The target is a ubiquitin-like protease family profile domain-containing protein from Physalacriaceae.

Target sequence: MAPNSLSAGRMHQHVPLDPDSLYVCTVQLATGAFHWAIIITDANSRAVRHHWYQVSGRPYAETYGSQTVTPATRTGNSAVLGYYKLEGYVPCLDFIDICRSVFTSHATVDENRAHNMTCRTWILQVLMGLYDKGSFPGRKENRTEFISLVETKIKTMSTQADNNFLTLFYQSLVHQYHPPVLSL

Starting minibinder sequence: MSIFDLYPNKVEVIKEVAEVYKTSSLFELADIIREYAKKHNEEISEEQVKEIIEQAKKLAYKN

Predicted starting complex, target first:
Amino acid sequence: MAPNSLSAGRMHQHVPLDPDSLYVCTVQLATGAFHWAIIITDANSRAVRHHWYQVSGRPYAETYGSQTVTPATRTGNSAVLGYYKLEGYVPCLDFIDICRSVFTSHATVDENRAHNMTCRTWILQVLMGLYDKGSFPGRKENRTEFISLVETKIKTMSTQADNNFLTLFYQSLVHQYHPPVLSL
Amino acid sequence: MSIFDLYPNKVEVIKEVAEVYKTSSLFELADIIREYAKKHNEEISEEQVKEIIEQAKKLAYKN
Repeated sequence: MAPNSLSAGRMHQHVPLDPDSLYVCTVQLATGAFHWAIIITDANSRAVRHHWYQVSGRPYAETYGSQTVTPATRTGNSAVLGYYKLEGYVPCLDFIDICRSVFTSHATVDENRAHNMTCRTWILQVLMGLYDKGSFPGRKENRTEFISLVETKIKTMSTQADNNFLTLFYQSLVHQYHPPVLSL
Repeated sequence: MSIFDLYPNKVEVIKEVAEVYKTSSLFELADIIREYAKKHNEEISEEQVKEIIEQAKKLAYKN
């Protein structure tokens, strides 16, 4: 019997996302912190994940990268704590340039952390850039209010999802776990 | 059950999990434990996996 492969298959169920949308996605860590990523969907709901992540090798400890994904209940071997659609998003032609410009990594992860460079702060800087480019024209919040609301709500909702996941994990019922798919 | 060789293996796998605890998801930690048991030709229950994770957490946050 290969219970790990059976568990992985049952946990990797497709999560349909809306087209022409921006989602923030959070991923479970044992510490109670989260990995943060952006998911952009095109008109056919094809999804690309954009994130700031650690790389092996030098001279840079971390970098921006992207990959085509099929959104699911897991990403790799980790549970998704939510897909959070940011309402009012209008696609931005400068999106990739923004992703590439907000951080330049130092040689070590410790140096990056000393400069408050994390996957979360990277996303917040990208969202600030998108806001400045008019990608959220119908939102009523000013720039600072928008970013604070997004960060606070995603942390709160992801913490609630993490508590639900932890309960199911320790009851050996993780097959019942489904990440929230919510709009902000 | 008391004659298990699991007591030395449990301590060793607790240490291994504790070293990566702060950079891993719970699924990743559980897989480390299951692969360790498989490598040593041992069966391990999900309750034992959870216990090892909790002991590794305590060790990871010691000091």

All structures and effects described here are computed, and none has been confirmed by experiment.

The first design carries Arg34Ile in the binder's second helix, where arginine hydrogen-bonds to the target's Asn4. The mutation is predicted to be helpful, and this design becomes the current lead. Isoleucine packs against the target's Pro3, suggesting that a compact nonpolar side chain suits this spot better than a long, charged one.

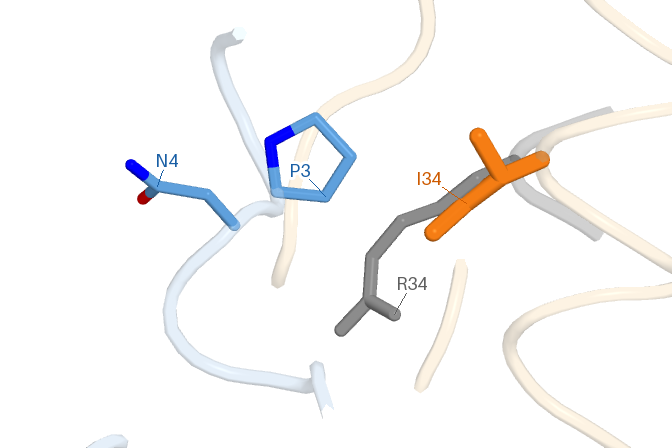
Arg34Ile beside the target's Pro3 and Asn4, with the old side chain gray, the new one orange and target residues blue. The close-ups each come from a single predicted structure, whose polar contacts are dashed; the text follows the consensus of the predictions, so the two can differ.

In the same helix, Phe27Tyr alters a ring that rests on a broad target patch including Leu6, Met11, Phe165, Phe169 and Val174. The modelled interaction gets weaker. Tyrosine keeps the phenylalanines but exchanges Leu6, Met11 and Val174 for Arg10 and Arg74, perhaps because its added hydroxyl fits poorly among nonpolar groups.

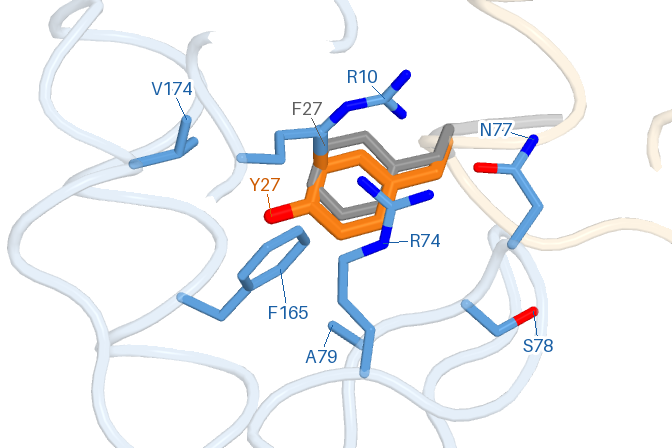
Phe27Tyr with the target's Arg10, Arg74, Asn77, Ala79, Phe165 and Val174.

The next design combines Leu26Met, Phe27Pro, Glu28Asp and Glu54Lys. The original residues at 26 and 27 share the target's Phe165 and Phe169, while Glu28 touches its Asn77 and Glu54 hydrogen-bonds to its Tyr170. The combination is strongly disfavored by the calculation, which yields no reliable binding pose. Proline could strip away packing and distort the helix, but no single mutation can be blamed.

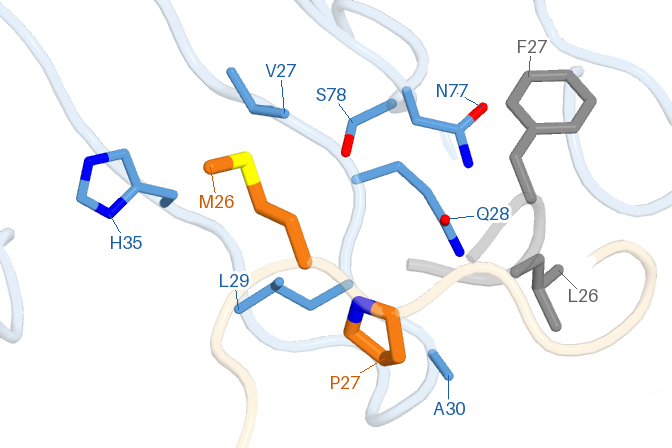
Phe27Pro and Leu26Met laid onto the earlier pose, near the target's Gln28, Ala30, Asn77 and Ser78.

Leu29Tyr enlarges a second-helix residue that only grazes the target's Ala30. The result is a much poorer predicted binder, with no dependable placement on the target. So little contact cannot explain this, and leucine may instead support the binder's own fold.

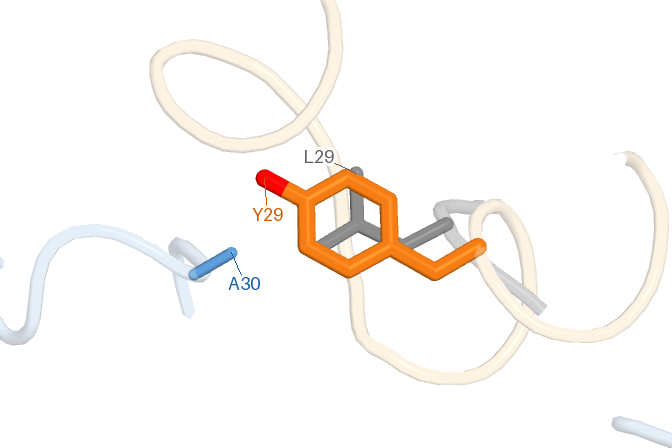
Leu29Tyr and the target's Ala30.

Phe27Leu replaces the ring lying against the target's Leu6, Met11, Phe165 and Phe169 with a smaller, branched side chain. The calculation favors it, making this design the current lead. Leucine touches less of the target but retains Ala79, Phe165 and Phe169, while the binder's Glu28 gains hydrogen bonds to the target's Asn77 backbone and Ser78. Leucine may preserve the essential nonpolar packing while letting the helix settle against that loop.

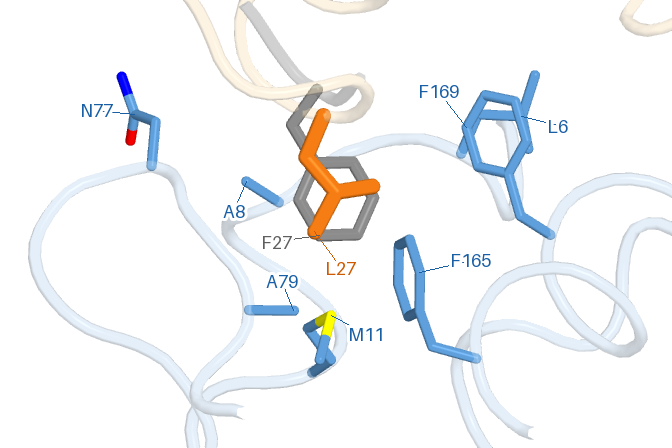
Phe27Leu among the target's Leu6, Met11, Asn77, Ala79, Phe165 and Phe169.

Tyr21Ile, Lys22Arg, Ser25Asp and Leu27Ile are then introduced together. Tyr21 and Lys22 touch the target's Ala30 and Thr31 respectively, Ser25 hydrogen-bonds to its Asn77 and Ser78, and Leu27 meets its phenylalanines. The modelled interaction gets far weaker, and the pose becomes uncertain. Disrupted serine bonds or isoleucine's different branching could be responsible, though the effects cannot be separated.

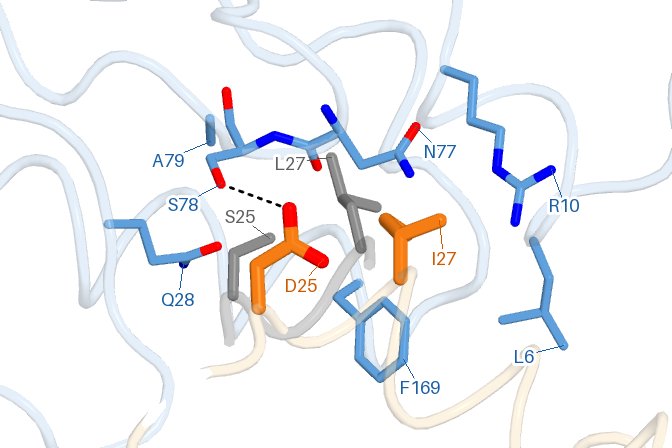
Leu27Ile and Ser25Asp near the target's Asn77, Ser78, Ala79 and Phe169.

Asp31Gln lengthens and neutralizes a second-helix side chain that brushes the target's Leu6, Ser7, Ala8 and Asn77. It is predicted to be harmless but brings no clear gain, and is not kept. Glutamine reaches the target's Ala8 backbone with a hydrogen bond, which may merely replace one to water.

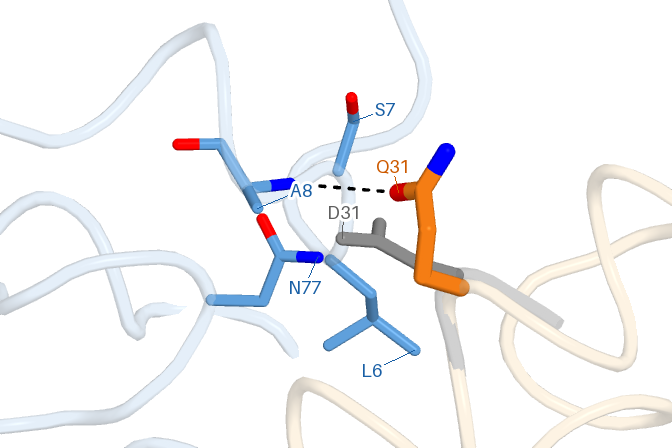
Asp31Gln with the target's Leu6, Ser7, Ala8 and Asn77.

In the third helix, Glu46Leu removes a carboxylate from a residue that hydrogen-bonds to the target's Ser5 and Ser172. This mutation is predicted to be harmful. Leucine packs on the target's Ala2 and Pro3 instead, which apparently cannot repay the lost bonds, and the binder's Val49 loses contact with the target's Leu6.

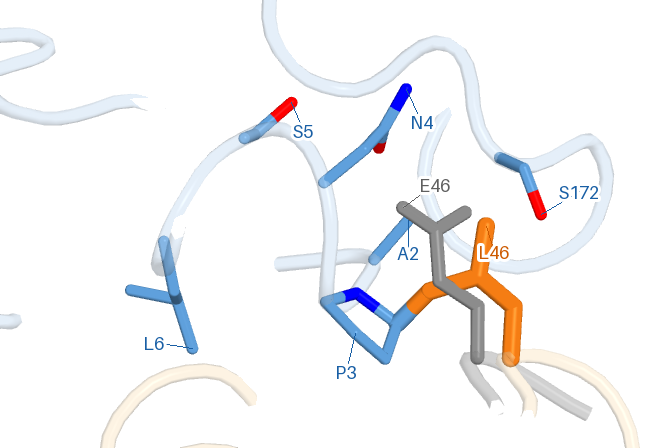
Glu46Leu with the target's Ala2, Pro3, Ser5, Leu6 and Ser172.

Leu27Ala trims the side chain that packs against the target's Ala79, Phe165 and Phe169. The design is heavily disfavored by the calculation, and no convincing pose emerges. Although shrinking phenylalanine to leucine is favorable, a lone methyl group is probably too small to cover this patch.

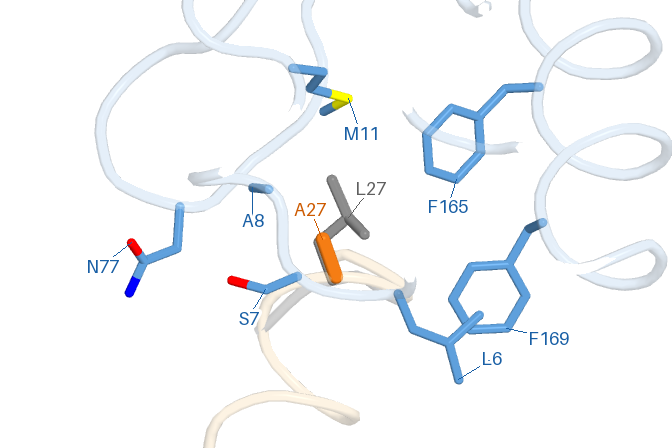
Leu27Ala near the target's Leu6, Met11, Asn77, Phe165 and Phe169.

Tyr21Phe removes the hydroxyl from a first-helix ring resting on the target's Ala30. The modelled interaction is essentially unchanged, so the current lead stands. Phenylalanine makes the same contact, suggesting that the hydroxyl contributes little.

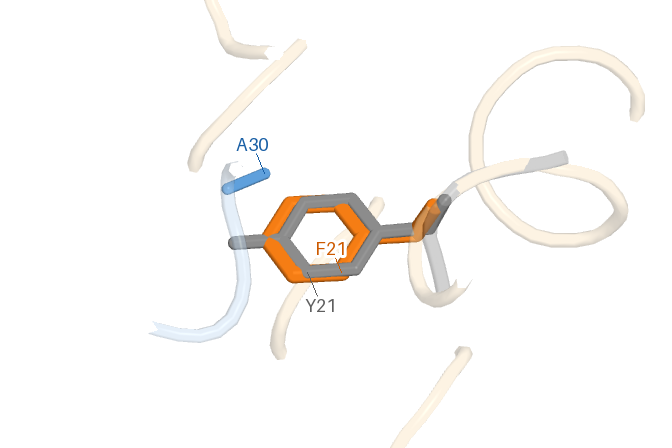
Tyr21Phe against the target's Ala30.

Glu46Arg reverses the charge of the residue bonded to the target's Ser5 and Ser172. This gives a poorer predicted binder. Arginine touches the target's Leu6 and Ser172 without hydrogen-bonding to either serine, and the binder's Glu28 loses its backbone bond to the target's Asn77. Together with the leucine result, this suggests that position 46 needs a hydrogen-bond acceptor.

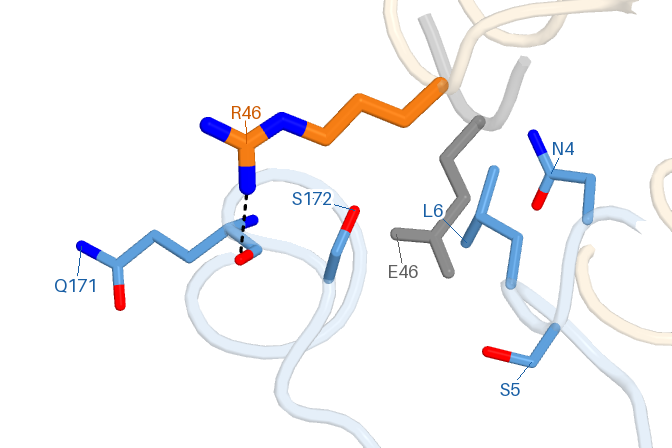
Glu46Arg with the target's Asn4, Ser5, Leu6 and Ser172.

Another design joins Asp31Gln, Glu43Thr, Glu46Asp and Lys50Phe. Asp31 touches the target only lightly, and Glu43, in a loop, makes no lasting contact. Glu46 bonds to the target's serines, while Lys50, in the third helix, packs on its Leu6 and Tyr170 and hydrogen-bonds to the Tyr170 backbone and Ser172. The modelled interaction gets stronger, and all four mutations pass into the current lead.

Asp46 keeps the serine bonds and adds the target's Asn4, while Phe50 packs on its Leu6, Phe169 and Tyr170. Gln31 and Thr43 only skim the target, and the binder's Glu54 loses its bond to the target's Tyr170. A shorter acid and a ring among nonpolar neighbors plausibly explain the gain, but neither is tested alone.

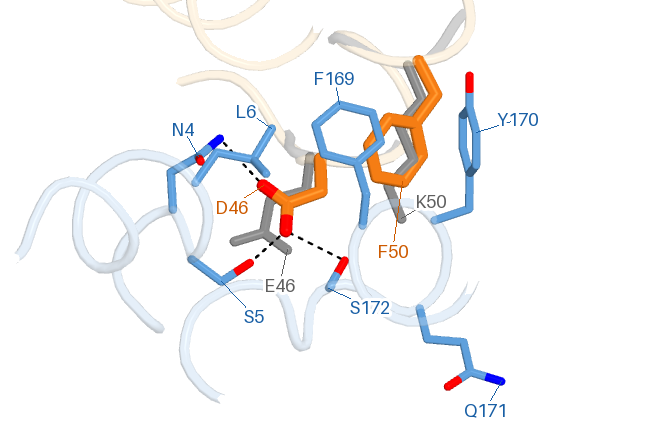
Glu46Asp and Lys50Phe with the target's Asn4, Ser5, Leu6, Phe169, Tyr170 and Ser172.

Val49Ile slightly enlarges a third-helix residue packed on the target's Leu6. The calculation has no clear preference, and valine stays. Isoleucine meets the same partner, so its extra carbon seems to add little.

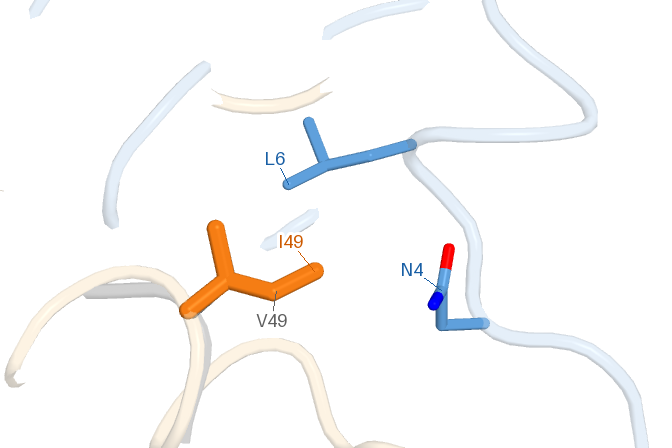
Val49Ile beside the target's Asn4 and Leu6.

Leu29Gly deletes the side chain that lightly touches the target's Ala30. The mutation is predicted to be very harmful, leaving no trustworthy pose. Since both tyrosine and glycine fare badly, leucine probably has the right size to hold the binder's helices in place, and glycine also tends to destabilize helices.

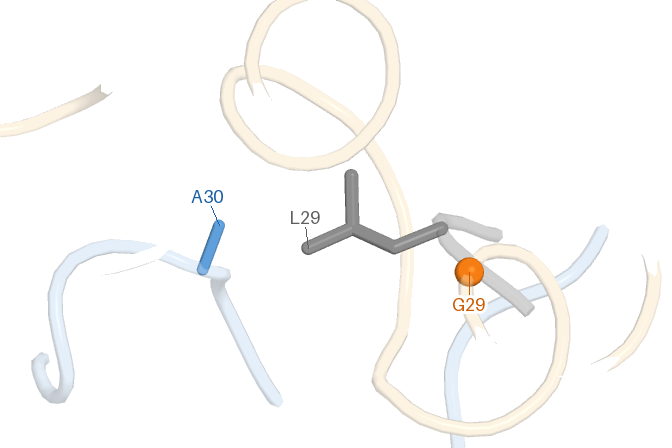
Leu29Gly and the target's Ala30.

Glu16Lys reverses a first-helix charge that has no persistent target contact. Predicted binding stays about level, and the mutation is dropped. Lysine also finds no partner, as expected for a position away from the interface.

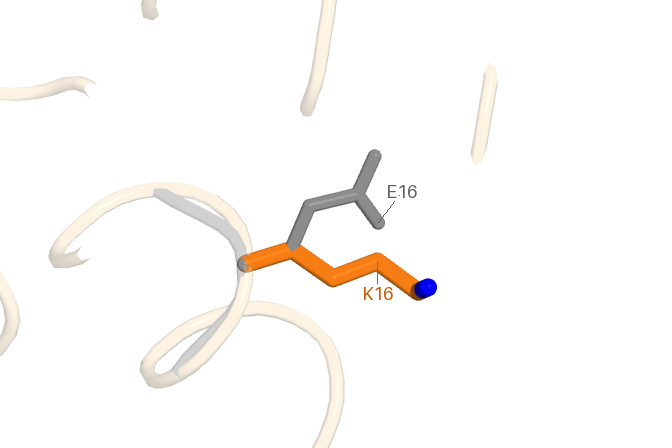
Glu16Lys, with no target residue close enough to be drawn.

Lys22Phe places a ring in the loop after the first helix, where lysine packs on the target's Thr31. The design is neither a better nor a poorer predicted binder, and lysine is retained. Phenylalanine only grazes Thr31 while the binder's Tyr21 picks up contact with it, so the changes may cancel.

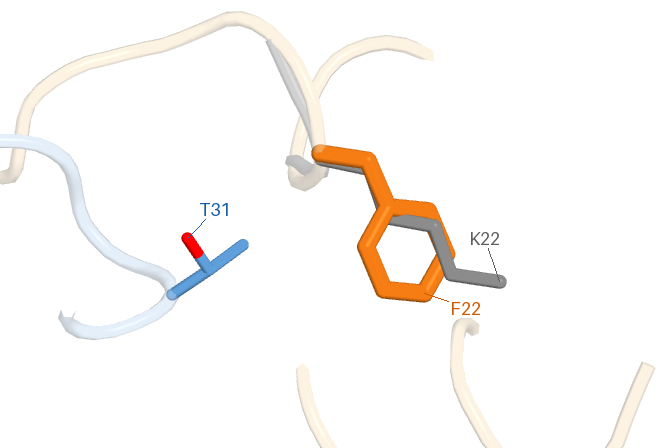
Lys22Phe beside the target's Thr31.

The best design overall carries Phe27Leu, Asp31Gln, Arg34Ile, Glu43Thr, Glu46Asp and Lys50Phe. It is a far better predicted binder than the starting design, and its interface is modelled with confidence.

Final sequence: MSIFDLYPNKVEVIKEVAEVYKTSSLLELAQIIIEYAKKHNETISDEQVFEIIEQAKKLAYKN

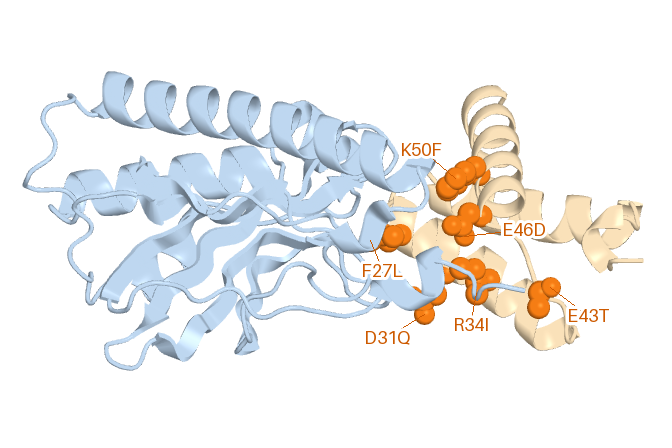
The final complex, with the target pale blue, the binder pale orange and side chains that differ from the start as orange spheres.

For this target, the predictions favor nonpolar packing bordered by well-placed hydrogen bonds. The binder's Leu26, Leu27, Phe50 and Ile53 gather around the target's Phe169, with the leucines also covering Phe165, while the binder's Ile34, Val49 and Phe50 meet the target's Leu6. Position 27 does best with leucine, and position 34 prefers isoleucine to arginine. Position 46 favors an acid facing the target's Ser5 and Ser172, although support for Asp46 and Phe50 comes only from a combined design. Hydrogen bonds from the binder's Ser25 and Glu28 hold the target's Asn77 and Ser78, and the backbones of binder residues 24 and 26 bond to its Ala30 and Gln28.

The substitutions tried at binder positions 16, 21, 22, 31 and 49 make little difference on their own. The calculations argue against tyrosine or alanine at 27, leucine or arginine at 46, and a much larger or smaller residue in place of Leu29, however little it touches the target.